# Antibody Fv substitutions at a transglycosylase SLT domain surface

The binder covers a surface of several helices and neighbouring loops on a transglycosylase SLT domain-containing protein from a Rhodospirillaceae bacterium. All structures and outcomes here are computed predictions, not experimental measurements.

Target: MSIDEWVNFLNWLVYGGGALLAIGLWRKQGKKTGGVDVSDSQPFDSIKQQFQADQYAPYSAEATQLFATAAPYAKVSPAWSTQRQLHRLLEKESAGWVGIPNYTYGQGKAGQRHGSDISKPRNRARWVNVHAELKQGIIGAKSTATGLGQLLLGNTKIYYPEKELGIGDAFNEAVGFLSYIKDRYGSPAAALDFHDRQGWY

Starting Fv: VH: EVQLVESGGGLVQPGGSLRLSCAASGFDIEDNKMHWVRQAPGKGLEWVGWIRVDMGLKDYADSVKGRFTISADTSKNTAYLQMNSLRAEDTAVYYCARQNGVKMYWGQGTLVTVSS VL: DIQMTQSPSSLSASVGDRVTITCRASQDVRFLVAWYQQKPGKAPKLLIYSANYLDSGVPSRFSGSGSGTDFTLTISSLQPEDFATYYCQQTDDNPLTFGQGTKVEIK

This is the structural model for those sequences.
Amino acid sequence: MSIDEWVNFLNWLVYGGGALLAIGLWRKQGKKTGGVDVSDSQPFDSIKQQFQADQYAPYSAEATQLFATAAPYAKVSPAWSTQRQLHRLLEKESAGWVGIPNYTYGQGKAGQRHGSDISKPRNRARWVNVHAELKQGIIGAKSTATGLGQLLLGNTKIYYPEKELGIGDAFNEAVGFLSYIKDRYGSPAAALDFHDRQGWY
Amino acid sequence: EVQLVESGGGLVQPGGSLRLSCAASGFDIEDNKMHWVRQAPGKGLEWVGWIRVDMGLKDYADSVKGRFTISADTSKNTAYLQMNSLRAEDTAVYYCARQNGVKMYWGQGTLVTVSS
Amino acid sequence: DIQMTQSPSSLSASVGDRVTITCRASQDVRFLVAWYQQKPGKAPKLLIYSANYLDSGVPSRFSGSGSGTDFTLTISSLQPEDFATYYCQQTDDNPLTFGQGTKVEIK
Repeated sequence: MSIDEWVNFLNWLVYGGGALLAIGLWRKQGKKTGGVDVSDSQPFDSIKQQFQADQYAPYSAEATQLFATAAPYAKVSPAWSTQRQLHRLLEKESAGWVGIPNYTYGQGKAGQRHGSDISKPRNRARWVNVHAELKQGIIGAKSTATGLGQLLLGNTKIYYPEKELGIGDAFNEAVGFLSYIKDRYGSPAAALDFHDRQGWY
Repeated sequence: EVQLVESGGGLVQPGGSLRLSCAASGFDIEDNKMHWVRQAPGKGLEWVGWIRVDMGLKDYADSVKGRFTISADTSKNTAYLQMNSLRAEDTAVYYCARQNGVKMYWGQGTLVTVSS
Repeated sequence: DIQMTQSPSSLSASVGDRVTITCRASQDVRFLVAWYQQKPGKAPKLLIYSANYLDSGVPSRFSGSGSGTDFTLTISSLQPEDFATYYCQQTDDNPLTFGQGTKVEIK
């Protein structure tokens, strides 16, 4: 990465994501100061407020910023945020719709959403009930897949920073998506390759 | 050559403690998910927990939460299962296993007997 | 947690028989089911991963099929070394869960 690319990336993180520089400084300070960084507090409310959109369209600057901010929490490189394979997976799993339920709550093929046309606010409002059921461990469909990465409920309890409480929150879902990909496949390219062969990831 | 060798099993009284070891060779445990799975005599397989050191992640079965702790020493390439407050129903052969992608590979197991 | 229900719990068969073991998940697990063989006093051995891929060195008489919630392990012509207990496992969601096992005995 050239100095210009790095400066542009840092500027984007500072003005758009902000938290990545602070998180990076915490990790460096914690490593030098010993124990503080190991159990550090998290400014999650501040970061979550930065990411309040209903959709982070694949390949958009907004999705890239979300992933770049999420990357350190998932212990992956911020360079993942621009990888075409990551955005292709986002497109296939959710089209970037935050908190989207599994398509089995609604009718039809992969990519269809609970209720009906997701461009209508009334349909997205119904997701609040699905989110509440998932947070309580109540399963009303064949699959508990949810959110940007369509993680199953048990996986949200592992990979979301706030576990099942993060269901419907863009930042939790982005961290969980990246963490799941790293843990299961190692990279977005490997995850996409598996998905293309199997139809799922 | 990939190998997993469990050790530390034995006879222990209820309420007692025991630490199992899983010495790994042929791969680094730091960036591999390491599992513990147990099998009571004449019974099926029960997942106990896992650790992923490089990601700082762990998980435990509800039946052992609060009593068992999984840890690792990457300098010795060894995973550990610390078992406290042991009960008779914890009697089992304990296996460690490496998850490599979607596959799991197992060690030979070590027997833990919890009996008065 | 995702429950895995195996059927039958045991069966008796002769050398040369076709054997079929089924596994049902309480929730859609896509293709993420593994099958293991276990002989008395030994660790489980991986046979099948991702529903239908044979692990290296597994004889071709073993095959797996299924997706979603219903999965099958088939042994096309049972051999003497195949008398063992077989387990399915889902690897899609945490925690990982196993079927209760199917014991294949000589008739």

Binder residues carry H: (heavy) or L: (light) and are numbered sequentially along each chain; target residues have no prefix. The parent is the best design so far, initially the starting Fv.

## 1. L:R30->K/L:N94->G

L:R30 in CDR-L1 rests on W200 and hydrogen-bonds to the Y201 backbone; L:N94 in CDR-L3 hydrogen-bonds to N155 and touches I158. The variant is predicted to lose much affinity. No reliable pose emerges. Lysine offers fewer hydrogen-bond donors, and glycine may loosen the loop.

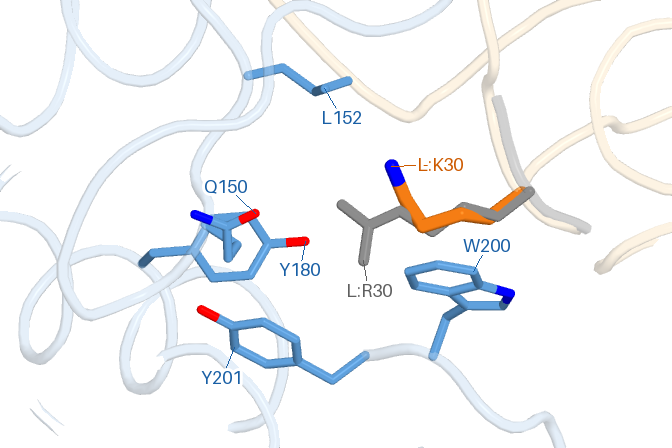
L:R30->K on the parent's pose near W200 and Y201, with the old side chain gray, the new orange and target residues blue. Only one of the repeated predictions is pictured each time, with dashes for its possible hydrogen bonds; only those that persist from model to model count as bonds in the text.

## 2. H:G101->R/L:L32->F/L:Y53->I

H:G101 in CDR-H3 grazes R184, L:L32 contacts R184 and F194, and L:Y53 in CDR-L2 hydrogen-bonds to Q198. Following these substitutions, predicted binding is greatly reduced, with no dependable placement. Added bulk and positive charge near R184 may be unfavorable, and isoleucine lacks tyrosine's hydroxyl.

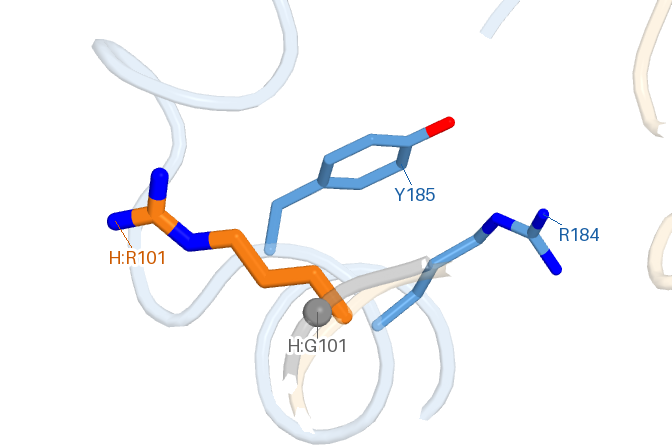
H:G101->R on the parent's pose, beside R184 and Y185.

## 3. H:M55->Y/L:D93->N

H:M55 in CDR-H2 lies against S179, K182 and D183; L:D93 contacts L152 and hydrogen-bonds to the G154 and N155 backbone. Introducing the pair sharply lowers predicted affinity and leaves the pose uncertain. A rigid ring may fit less well than methionine, and asparagine may accept backbone hydrogen bonds less effectively than aspartate.

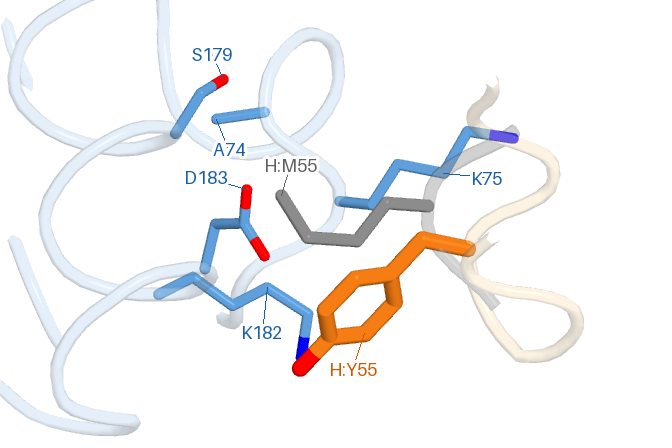
H:M55->Y on the parent's pose, near S179, K182 and D183.

## 4. H:K33->R/L:D93->Y

H:K33 in CDR-H1 forms a salt bridge with D183, while L:D93 engages the G154 and N155 backbone. The affinity prediction points steeply down, and the binder cannot be placed reliably. Arginine preserves the charge, so replacing the small carboxylate with a ring is the likelier cause.

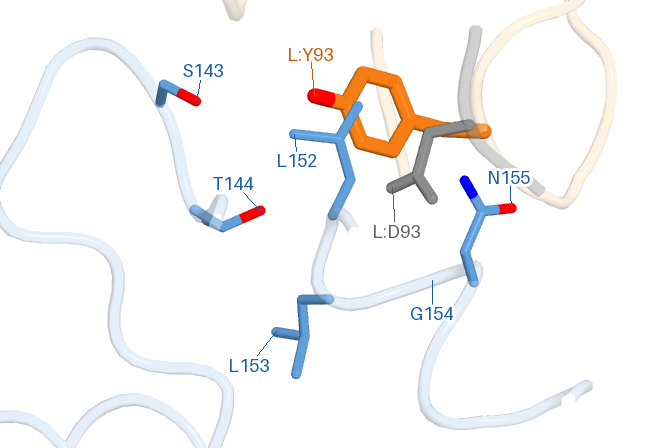
L:D93->Y on the parent's pose, near L152, G154 and N155.

## 5. H:R52->I/L:F31->L

H:R52 engages D183 through a salt bridge and a backbone hydrogen bond, close to the like-charged K182. L:F31 lies against Q198 and W200. The modelled hold on the target is far weaker, with no trustworthy pose. Isoleucine can make neither polar interaction, and leucine offers less surface than phenylalanine.

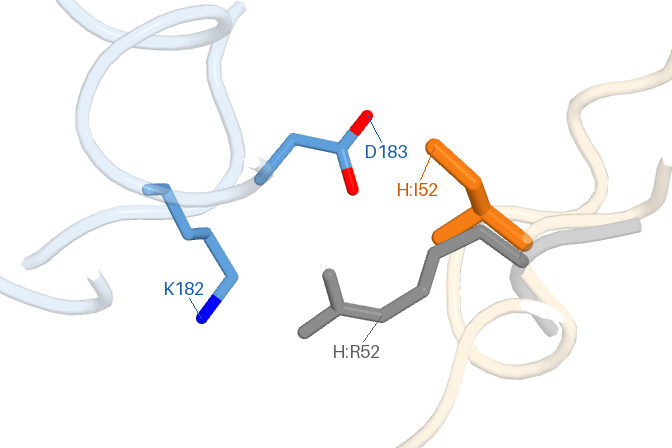
H:R52->I on the parent's pose, beside K182 and D183.

## 6. H:N100->R/L:D92->R

H:N100 has no persistent target contact; L:D92 touches L152 and hydrogen-bonds to N155 through its own backbone. The variant is predicted to gain affinity and becomes the parent.

L:R92 keeps both contacts and adds a hydrogen bond to the Q150 backbone, while H:R100 remains unengaged. Elsewhere, L:R30 gains a salt bridge with E93, L:F31 reaches F194, and H:R52 is no longer close to K182. Longer reach at L:92 may help, although neither substitution is isolated.

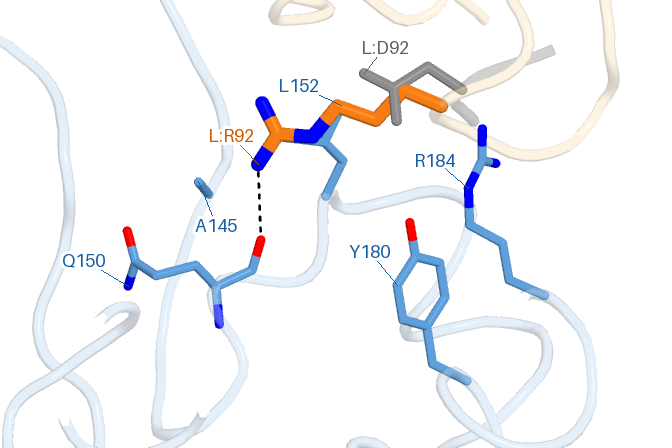
L:D92->R near Q150, L152 and Y180.

## 7. H:M55->Y/H:V102->I

H:M55 contacts S179, K182 and D183, and H:V102 touches F194. Following these substitutions, predicted binding is much reduced and the pose unresolved. Tyrosine at H:55 again accompanies a large loss, suggesting a poor fit, though isoleucine may contribute.

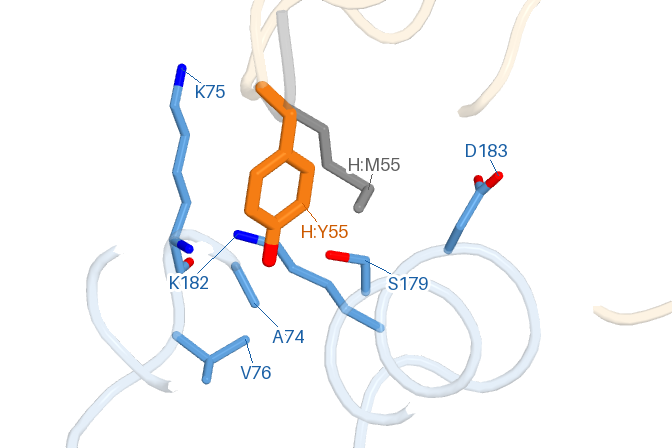
H:M55->Y on the parent's pose, near A74, K75, S179 and K182.

## 8. L:F31->Y/L:T91->D

L:F31 contacts F194, Q198 and W200; L:T91 hydrogen-bonds to R184 through both backbone and side chain. Introducing the pair raises predicted affinity, and both substitutions are carried forward.

L:D91 retains the backbone bond and adds packing and a salt bridge with R184, a plausible source of the gain. L:Y31 stays against Q198 and W200 but leaves F194, and L:R92 loses its Q150 bond.

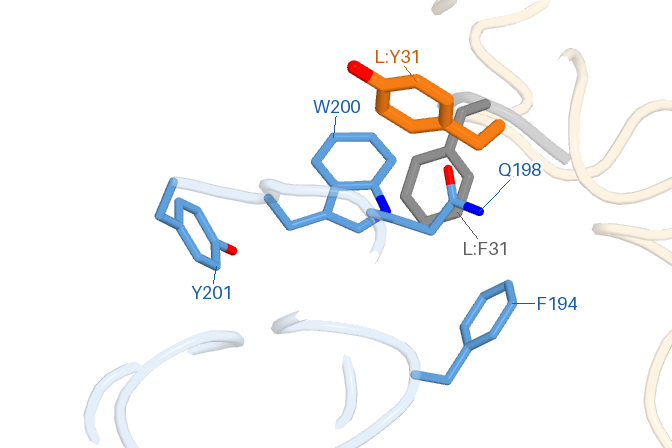
L:F31->Y near F194, Q198 and W200.

## 9. H:K58->I/H:V102->L/L:L96->T

H:K58 brushes I158, H:V102 touches F194, and L:L96 has no lasting contact. The affinity prediction points up, making this the new parent.

H:L102 contacts both R184 and F194, whereas H:I58 and L:T96 make no regular contact. Leucine's extra reach may improve packing, but indirect effects of the other two remain possible. H:K33 loses its packing on D183, and L:N94 its side-chain bond to N155.

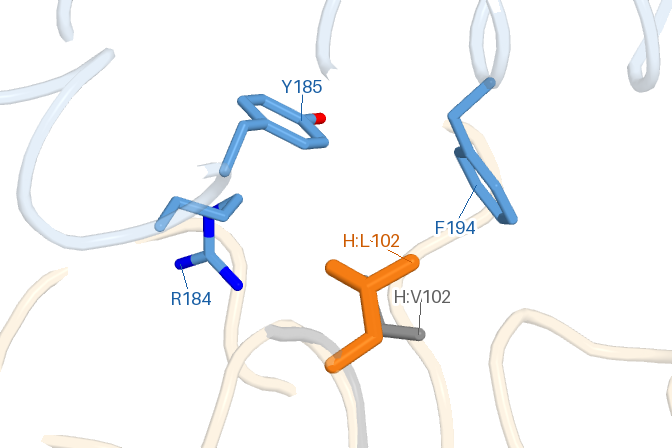
H:V102->L beside R184, Y185 and F194.

## 10. H:R52->E/H:L102->Q

H:R52 pairs with D183, and H:L102 rests against R184 and F194. The modelled hold is far weaker, and no credible pose is found. Glutamate probably repels D183, while glutamine puts a polar amide against the F194 ring.

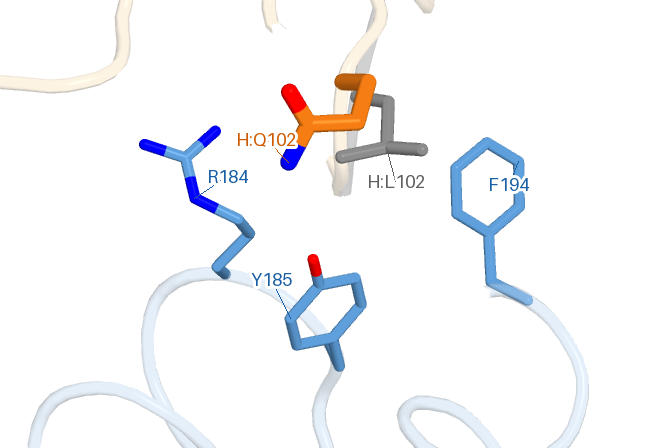
H:L102->Q on the parent's pose, near R184 and F194.

## 11. H:L102->I/L:R30->K/L:D91->N

H:L102 contacts R184 and F194, L:R30 engages E93 and W200, and L:D91 pairs with R184. The variant is predicted to lose much affinity.

The binder adopts a different pose: H:I102 makes a backbone-to-backbone hydrogen bond with R184, L:K30 touches D193, and the L:N91 backbone bonds to Q198. Losing the salt bridges to E93 and R184 may undermine the original orientation.

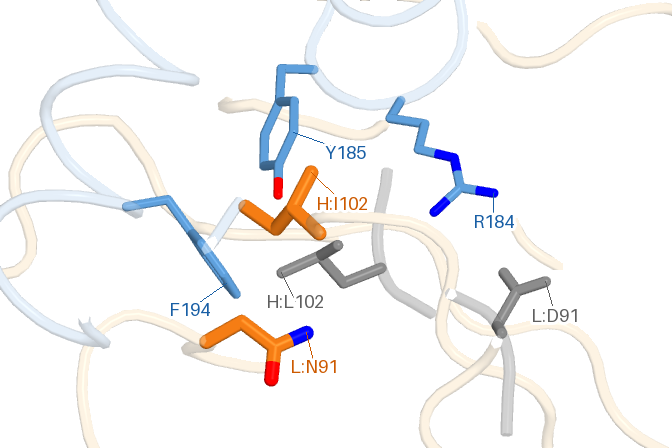
H:L102->I and L:D91->N, with R184, Y185 and F194.

## 12. H:G101->E/L:D93->L

H:G101 skims R184; L:D93 contacts L152 and G154 and hydrogen-bonds to the G154 and N155 backbone. Following these substitutions, predicted binding is greatly reduced.

L:L93 keeps the packing but loses the hydrogen bonds, and H:E101 only grazes R184 and Y185, forming no salt bridge. Packing alone apparently cannot replace the carboxylate at L:93.

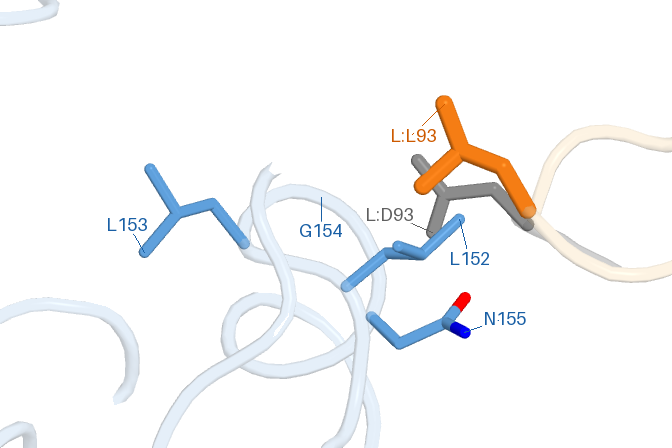
L:D93->L beside L152, G154 and N155.

## 13. H:R52->Y/L:R92->Q/L:N94->R

H:R52 pairs with D183. L:R92 and L:N94 touch L152 and I158, respectively, and both bond to N155 through their backbones. Introducing the three substitutions lowers predicted affinity.

H:Y52 merely rests on D183, L:Q92 trades L152 for a hydrogen bond to Y180, and L:R94 adds contact with G154. The N155 bonds survive, but L:Q27 loses its bonds to T144. The new contacts seem insufficient to offset these losses, particularly the salt bridge.

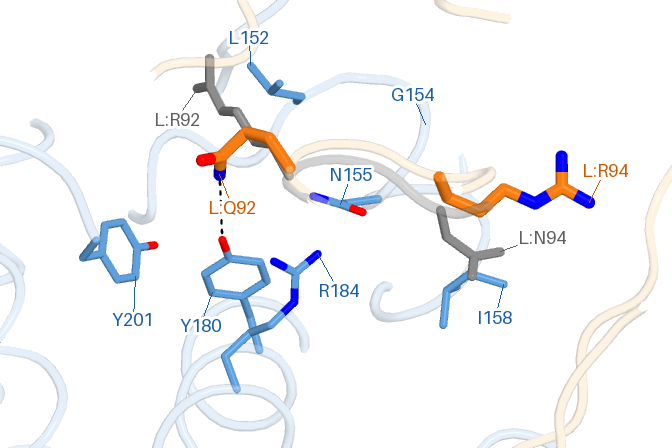
L:R92->Q and L:N94->R near L152, N155, I158 and Y180.

## 14. H:K33->R/L:Y31->F

H:K33 pairs with D183, and L:Y31 now contacts F194, H195 and Q198. The affinity prediction is roughly flat, and the parent is retained.

H:R33 keeps the salt bridge and adds a hydrogen bond to Y159; L:F31 touches only Q198. Either both conservative changes are tolerated or their effects cancel.

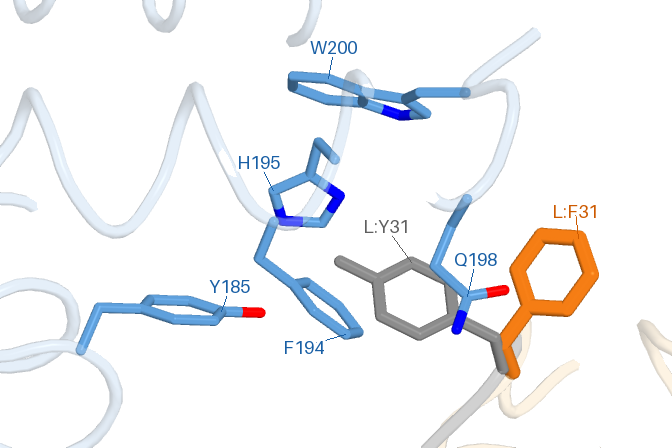
L:Y31->F near F194, H195 and Q198.

## 15. H:R52->S/H:D59->E

H:R52 binds the side chain and backbone of D183, and H:D59 lies against I158. The modelled hold is far weaker, with the placement uncertain. Short, neutral serine cannot form the salt bridge, a likely cause, though the longer glutamate may also interfere.

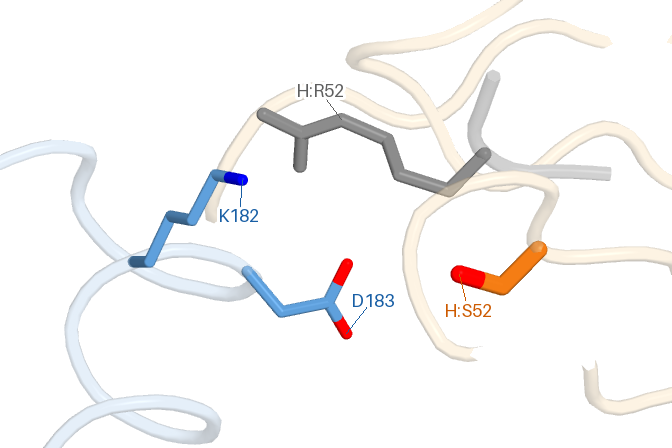
H:R52->S on the parent's pose, beside K182 and D183.

## 16. L:D91->W/L:D93->Y

L:D91 pairs with R184, and L:D93 bonds to the G154 and N155 backbone. The variant is predicted to lose much affinity and yields no reliable pose. Two large rings probably crowd CDR-L3 while removing both anchoring carboxylates.

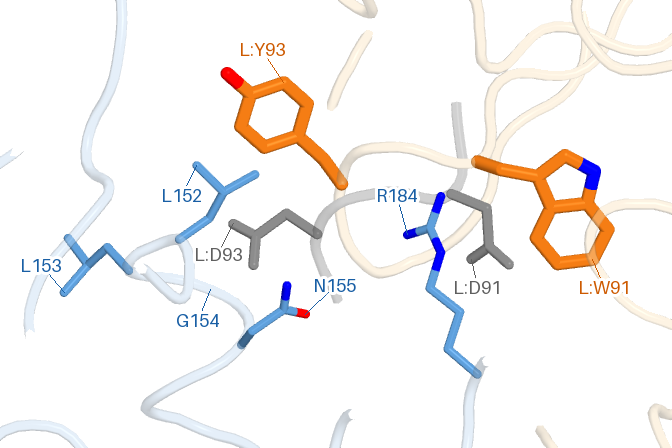
L:D91->W and L:D93->Y on the parent's pose, near G154, N155 and R184.

## 17. L:R30->K/L:R92->N

L:R30 engages E93 and W200; L:R92 contacts L152 and N155. Following these substitutions, predicted binding is reduced.

L:N92 preserves the contacts at its position, whereas L:K30 keeps W200 but loses the E93 salt bridge, perhaps through shorter reach. L:L32 also leaves R184, and L:S50 loses its backbone bond to Q198.

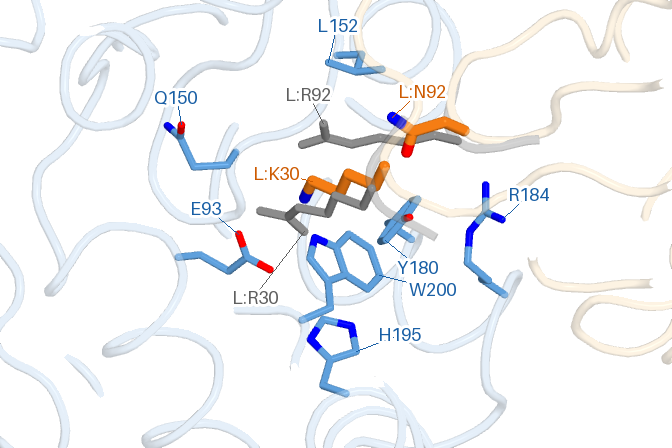
L:R30->K and L:R92->N near E93, L152 and W200.

## Final design and target preferences

Variant 9 is best overall, combining H:K58->I/H:N100->R/H:V102->L with L:F31->Y/L:T91->D/L:D92->R/L:L96->T. It is predicted to bind far better than the start, through a confidently modelled interface.

Final Fv: VH: EVQLVESGGGLVQPGGSLRLSCAASGFDIEDNKMHWVRQAPGKGLEWVGWIRVDMGLIDYADSVKGRFTISADTSKNTAYLQMNSLRAEDTAVYYCARQRGLKMYWGQGTLVTVSS VL: DIQMTQSPSSLSASVGDRVTITCRASQDVRYLVAWYQQKPGKAPKLLIYSANYLDSGVPSRFSGSGSGTDFTLTISSLQPEDFATYYCQQDRDNPTTFGQGTKVEIK

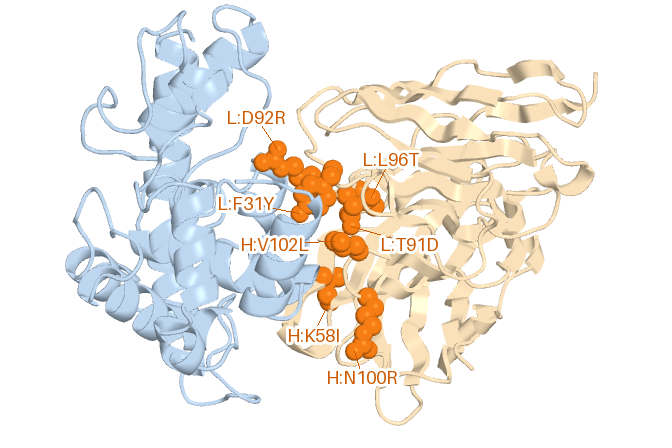
The final complex, with the target pale blue, the binder pale orange and side chains differing from the start as orange spheres.

Because substitutions are always combined, individual preferences are inferred. The predictions favor complementary charges at adjacent target residues: arginine at H:52 and lysine or arginine at H:33 for D183, and aspartate at L:91 for R184. They also favor aspartate at L:93 for the G154 and N155 backbone, and arginine at L:30 for E93 and W200.

Around these anchors, the preferred packing comes from leucine at H:102 against R184 and F194, an aromatic ring at L:31 near Q198, flexible methionine at H:55, and arginine at L:92 against L152. The predictions argue against replacing H:R52, L:D91 or L:D93, shortening L:R30 to lysine, placing tyrosine at H:55, or putting long charged side chains at H:101.